Mutating a nanobody against a YgiT-type zinc finger protein

The target was a YgiT-type zinc finger protein from Cytophagales, possibly just one domain of it: MSTCSSGKRSYNNDAIAVEALIEAHVQFDYGKRSGPVAVYQCDECGQFHLTSRGSMNPKLEQYLRDGTMEKLRNASRWSAKWK

The starting binder was a 126-residue nanobody: QVQLQESGGGLVQAGGSLRLSCAASGNIVGILFMGWYRQAPGKERELVASIILPSLTDYADSVKGRFTISRDNAKNTVYLQMNSLKPEDTAVYYCAALIETPSSSGSTTYVSRYYWGQGTQVTVSS

Backbone model:
Amino acid sequence: MSTCSSGKRSYNNDAIAVEALIEAHVQFDYGKRSGPVAVYQCDECGQFHLTSRGSMNPKLEQYLRDGTMEKLRNASRWSAKWK
Amino acid sequence: QVQLQESGGGLVQAGGSLRLSCAASGNIVGILFMGWYRQAPGKERELVASIILPSLTDYADSVKGRFTISRDNAKNTVYLQMNSLKPEDTAVYYCAALIETPSSSGSTTYVSRYYWGQGTQVTVSS
């Protein structure tokens, strides 16, 4: 696991970072709290990181708006309820 | 339009192994979730294993360490490797997925829906 001087987790490309952004919201509903909203390419390490600043990533925004995030959260929690 | 096709079920002796496959076909933009469920006679359907992108996996306690879910994104296929099989693993195994498709033909707007396979029988004899 490599670390950037920023201390943030690094992702090899934009697509992987966007997947990680979506996965973070599946695992935790941030509500009013400051959570990750976007992906950027770091000038220091050249890899991608998540950020809570700036405009929300279009894919994340769509999933929150159209109910896909709720469907993912429901699917990811189903196994714990069915033991 | 979208279809899930399971394969790999059958009869096996206790201690044996089987590998289930679930292939998704159709006008698929992306697959957000895939999972395996099973239902034994007289019992409720239960989640066995699931995978979410990029590779967030979860397993029922009863199969942990024996079953492994994996995914081939290029083939839109998920696999369930089932080792050290026991008679209590006998069930119909169903594939399920949350899949994105275009909202209409040629659209750049997508919609996500749950899909289920028809099931494949796994029978483990003592």

The site was largely helical, with one stretch of the target running from I16 to Q27 and another from K59 toward the C-terminus. Initially, the binder's CDR2 lay against target E23, Q27 and S76, CDR1 against Y63 and A75, and CDR3 against Y63, T68, K71 and L72, while the framework covered W78 and W82.

All the structures and outcomes we will look at were computed, and none was measured. Residues are numbered sequentially along each chain, without an antibody numbering scheme. Each mutant was compared with the working design, the best one up to that point.

We began with F33L in CDR1 and I52V in CDR2, a pair predicted to be deleterious. Binder F33 had rested on target A75, and I52 on S76. Both replacements were smaller and may have left space unfilled, but the mutant could not be placed reliably on the target.

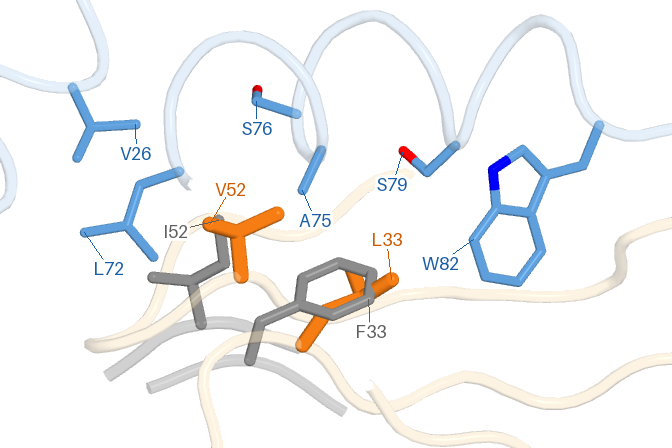
F33L and I52V are shown near target A75 and S76, with old side chains in gray, new ones in orange and target residues in blue. Here and below, any dashes link polar atoms that lie close in one sampled model; the discussion ignores those that don't recur across predictions.

L56R with E100V, in CDR2 and CDR3, was predicted to be neutral. At binder position 56, packing against target E23 and Q27 gave way to a hydrogen bond with Q27. Valine at 100 lost the glutamate's hydrogen bond to target Y63 and only grazed the ring. The starting sequence remained the working design.

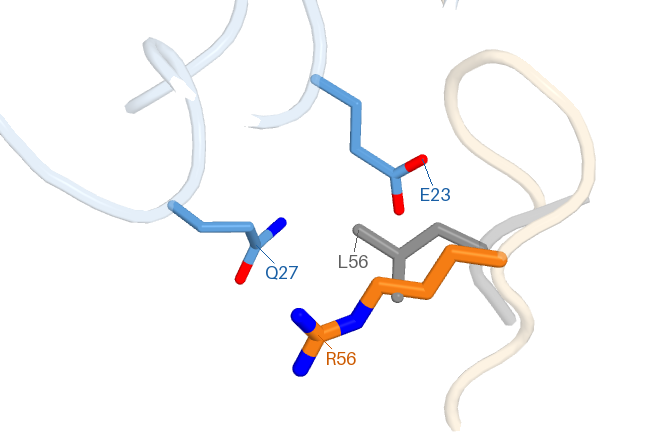
L56R is shown with target E23 and Q27.

The prediction for L53F and Y110A, again in CDR2 and CDR3, was also neutral. Binder L53 had only brushed target E19 and E23, and phenylalanine found no lasting contact. Y110 had no stable partner, and alanine merely skimmed target Q62, so little was at stake.

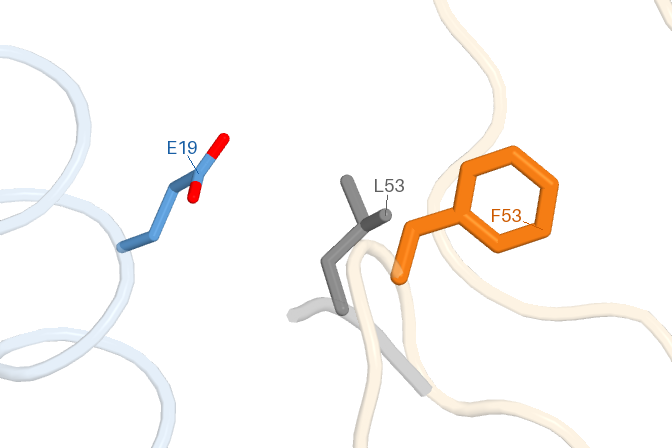
L53F is shown with target E19.

D58N in CDR2 and S112F in CDR3 were together predicted to be deleterious, and no dependable complex emerged. Binder D58 had hardly reached target S76, but S112 had hydrogen-bonded to T68 and made a backbone hydrogen bond with K71. A bulky ring without a hydroxyl was therefore the likelier culprit.

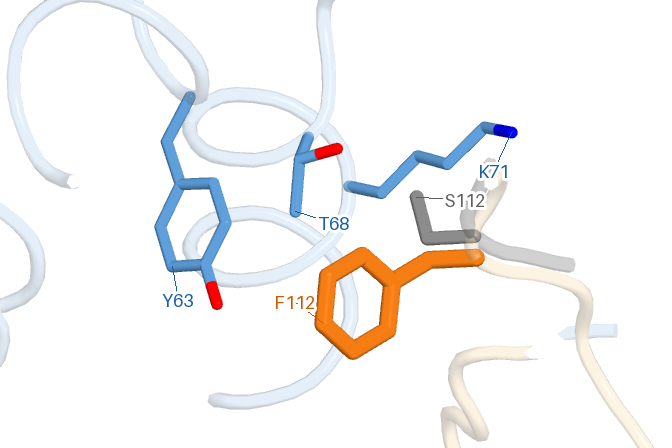
S112F is shown with target Y63, T68 and K71.

Next came F33Y with S112G, likewise predicted to be deleterious, with an uncertain binding mode. Tyrosine added a hydroxyl to the ring that had lain on target A75, while glycine removed the side chain available to bond with T68.

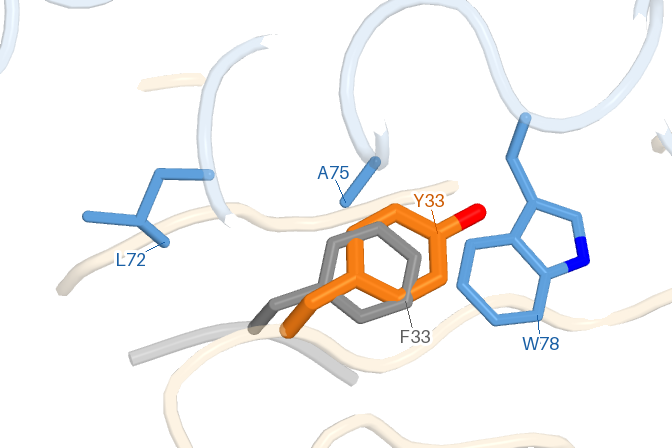
F33Y is shown with target L72, A75 and W78.

Pairing E100Q with S112G gave another mutant predicted to be deleterious and lacking a reliable pose. Binder E100 had bonded to target Y63, but it had already been replaced in a neutral mutant. Suspicion thus fell on the recurring loss of S112, although that was never tested alone.

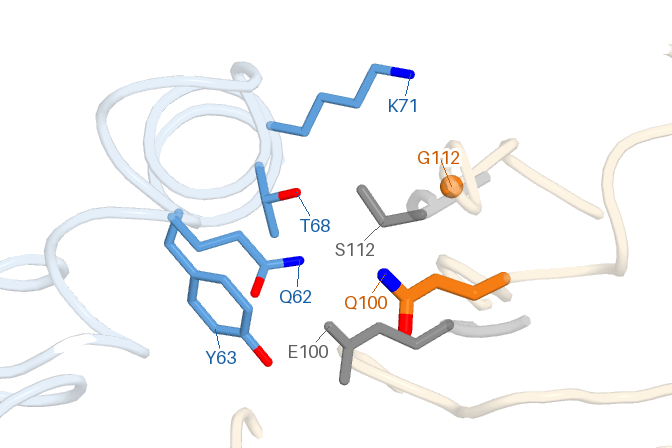
S112G and E100Q are shown with target Q62, Y63, T68 and K71.

P54R and L56I, both in CDR2, were predicted to be beneficial. Proline had simply leaned on target E23, whereas arginine formed a salt bridge with E19 and a backbone hydrogen bond with E23. Isoleucine kept the packing on E23 and Q27 and added V26. The binder shifted, bringing its I52 onto V26 and its S55 into hydrogen bonds with E23. A positive charge beside hydrophobic packing plausibly suited this acidic, partly nonpolar helix. This became the working design.

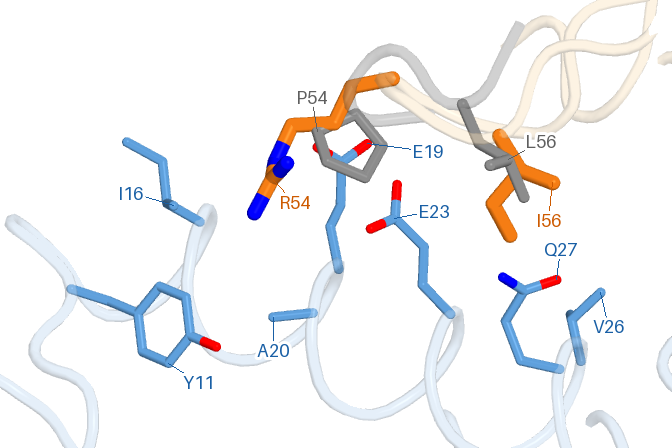
P54R and L56I are shown with target I16, E19, E23, V26 and Q27.

On that background, I56K with E100Y was predicted to be neutral. Lysine retained only the packing on target E23, and the backbone hydrogen bonds from binder R54 and S55 disappeared. Tyrosine hydrogen-bonded to target Q62 and D66 and lay against Q62 and Y63. Gains in CDR3 may have offset losses in CDR2, and neither mutation was kept.

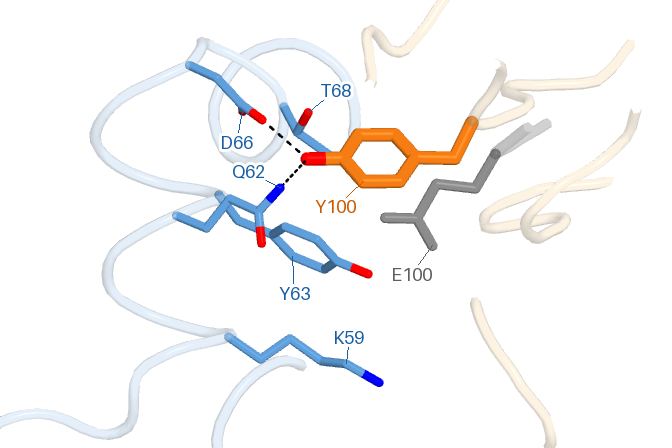
E100Y is shown with target K59, Q62, Y63, D66 and T68.

Neutral was also the prediction for S55K in CDR2 with Y114E in CDR3. Lysine traded the serine's hydrogen bonds to target E23 for packing, and position 114 moved from target K71 and W82 to W78 and W82. The binder settled differently, with framework Y37 and L47 engaging target A75 and S76, perhaps in compensation. The working design stood.

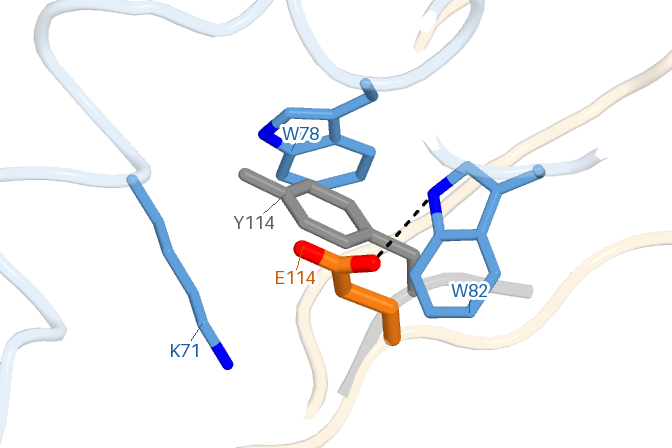
Y114E is shown with target K71, W78 and W82.

The CDR1 mutations F33Y and M34A were predicted to be beneficial and were carried forward. Tyrosine lay on target A75 and W82 just as phenylalanine had, and neither residue at 34 held a contact with the target. Elsewhere, binder R54 gained packing on target I16, and E100 a hydrogen bond to Q62. The mutated residues' own contacts did not explain the improvement, but it made S112G the stronger suspect in the earlier F33Y mutant.

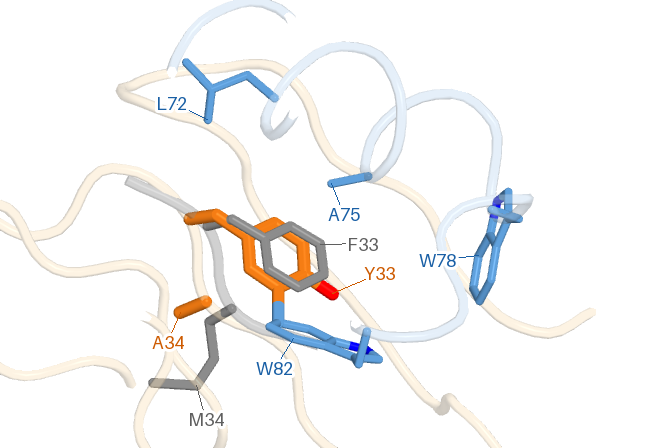
F33Y and M34A are shown with target L72, A75, W78 and W82.

I56A with S112L was predicted to be strongly deleterious. Alanine gave up the packing on target E23 and V26 and scarcely reached Q27. Leucine rested on T68, but the hydrogen bonds to T68 and K71 were gone. The pose moved, and binder I52, R54 and L98 each lost packing. Weakening both loops at once probably accounted for the size of the drop.

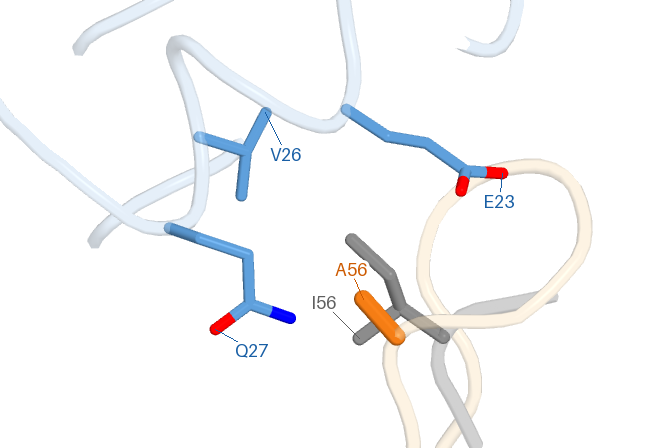
I56A is shown with target E23, V26 and Q27.

Within CDR2, L53D and S55R were predicted to be strongly deleterious too, leaving no trustworthy pose. By now binder L53 packed against target I22 and E23, and S55 hydrogen-bonded to E23. Aspartate would put a negative charge beside a hydrophobic residue and an acidic helix face. Arginine might also have crowded the site, although lysine had been tolerated at 55.

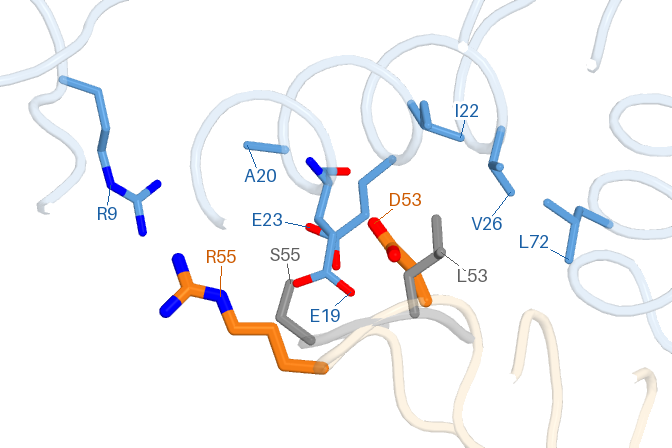
L53D and S55R are laid onto the earlier design's pose, with target E19, I22, E23, V26 and L72.

I56L with S112N was predicted to be neutral and was not adopted. Leucine covered target E23, V26 and Q27 as isoleucine had, and asparagine hydrogen-bonded to both T68 and K71, though some contacts elsewhere lapsed. Unlike glycine, leucine or phenylalanine, asparagine preserved a small polar side chain at 112, which probably explained its tolerance.

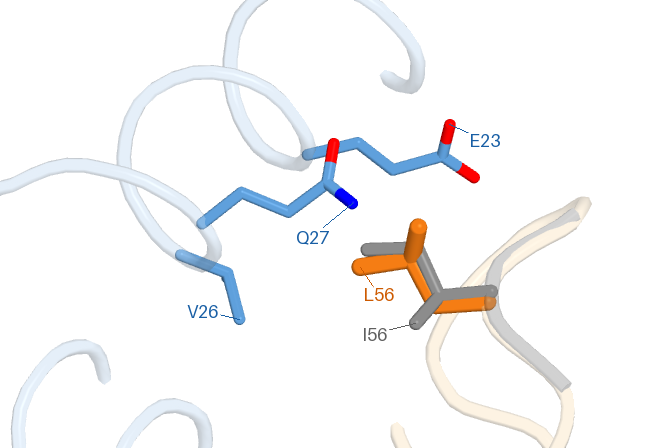
I56L is shown with target E23, V26 and Q27.

For R54K and Y59V in CDR2, the prediction was deleterious. Lysine kept the backbone hydrogen bond to target E23 but packed on E19 instead of I16. Position 59 had no stable target contact before or after. Binder E100 also lost a salt bridge it had acquired with target K59, along with its bond to Q62. Arginine's reach may have mattered beyond its charge, though Y59V could have acted through the fold.

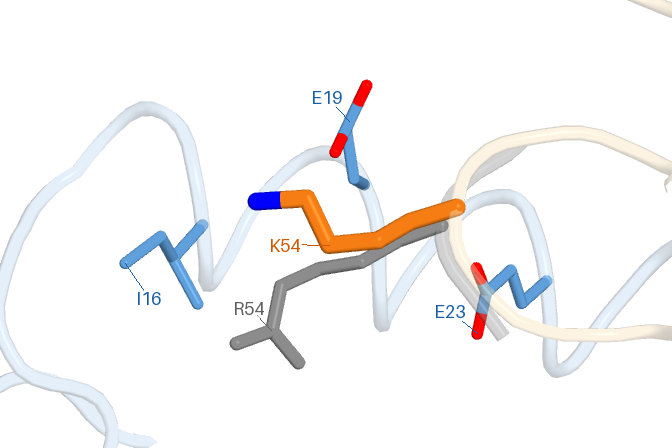
R54K is shown with target I16, E19 and E23.

I56N combined with E100L was predicted to be deleterious. Asparagine hydrogen-bonded to target E23 but let go of V26 and Q27. Leucine lost the salt bridge to target K59 and the hydrogen bonds to Q62 and Y63, and binder I52 came away from target V26 and A75. Each position had accepted substitutions before, so the cost may have come from weakening both without enough compensation.

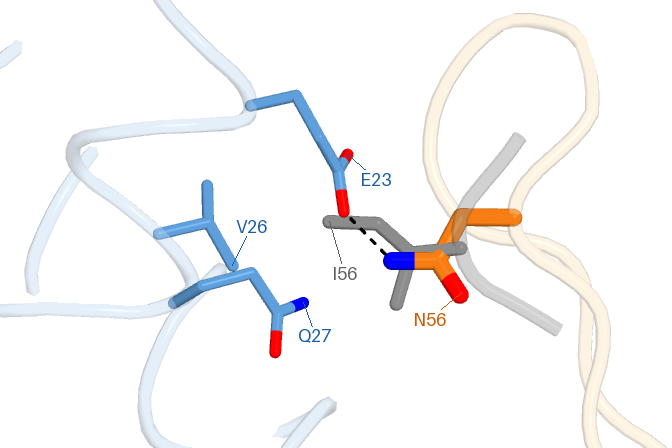
I56N is shown with target E23, V26 and Q27.

L53I in CDR2 with P102R in CDR3 was predicted to be beneficial and became the working design. Isoleucine held on to target I22 and E23 and added E19. Binder R54 now packed on E19 as well, and Y110 on target Q62. The branched side chain may have fitted the helix more closely, but although position 102 made no lasting target contact, replacing its proline could have helped by reshaping CDR3.

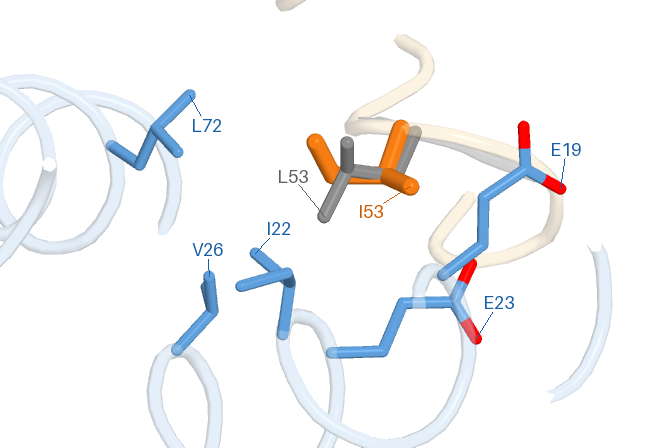
L53I is shown with target E19, I22, E23, V26 and L72.

That mutant was the best overall, carrying F33Y, M34A, L53I, P54R, L56I and P102R. It was predicted to be far better than the start, with a confidently modelled interface. Its sequence was: QVQLQESGGGLVQAGGSLRLSCAASGNIVGILYAGWYRQAPGKERELVASIIIRSITDYADSVKGRFTISRDNAKNTVYLQMNSLKPEDTAVYYCAALIETRSSSGSTTYVSRYYWGQGTQVTVSS

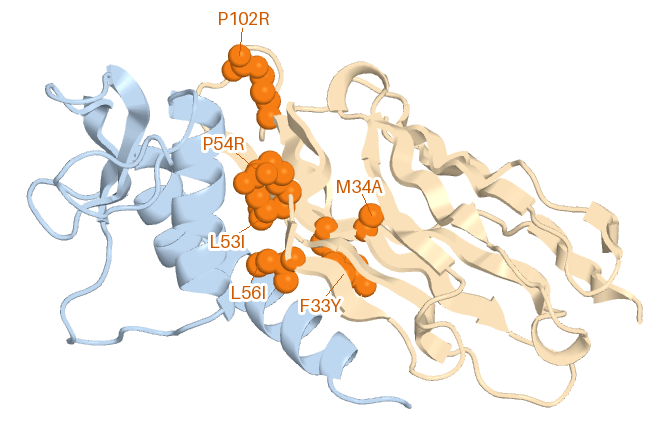
The final complex is shown with the target in pale blue, the binder in pale orange and the side chains that differ from the start as orange spheres.

So what did this target want? Because mutations came in pairs, the preferences at single positions remained inferences. Against the target's I16 to Q27 helix, the predictions favored a CDR2 mixing hydrophobic and polar side chains. Isoleucines at binder positions 52, 53 and 56 covered target I22, V26 and their neighbors, R54 reached I16 and paired with E19, and S55 hydrogen-bonded to E23. Leucine also served at 56, and long basic residues were tolerated there.

On the other stretch, the predictions favored a small hydrogen-bonding residue, serine or asparagine, at binder position 112, facing target T68 and K71. Glutamate at 100 suited target K59, Q62 and Y63, though it was replaceable. Around these, an aromatic ring at binder position 33 lay on target A75, while L32, L98 and Y114 packed against Y63, K71 and L72.

The changes to avoid, judging by the mutants predicted to be deleterious, were above all glycine or a bulky hydrophobic residue at 112. Caution also applied to alanine or asparagine at 56, aspartate at 53 together with arginine at 55, lysine in place of R54, and shrinking 33 and 52 together.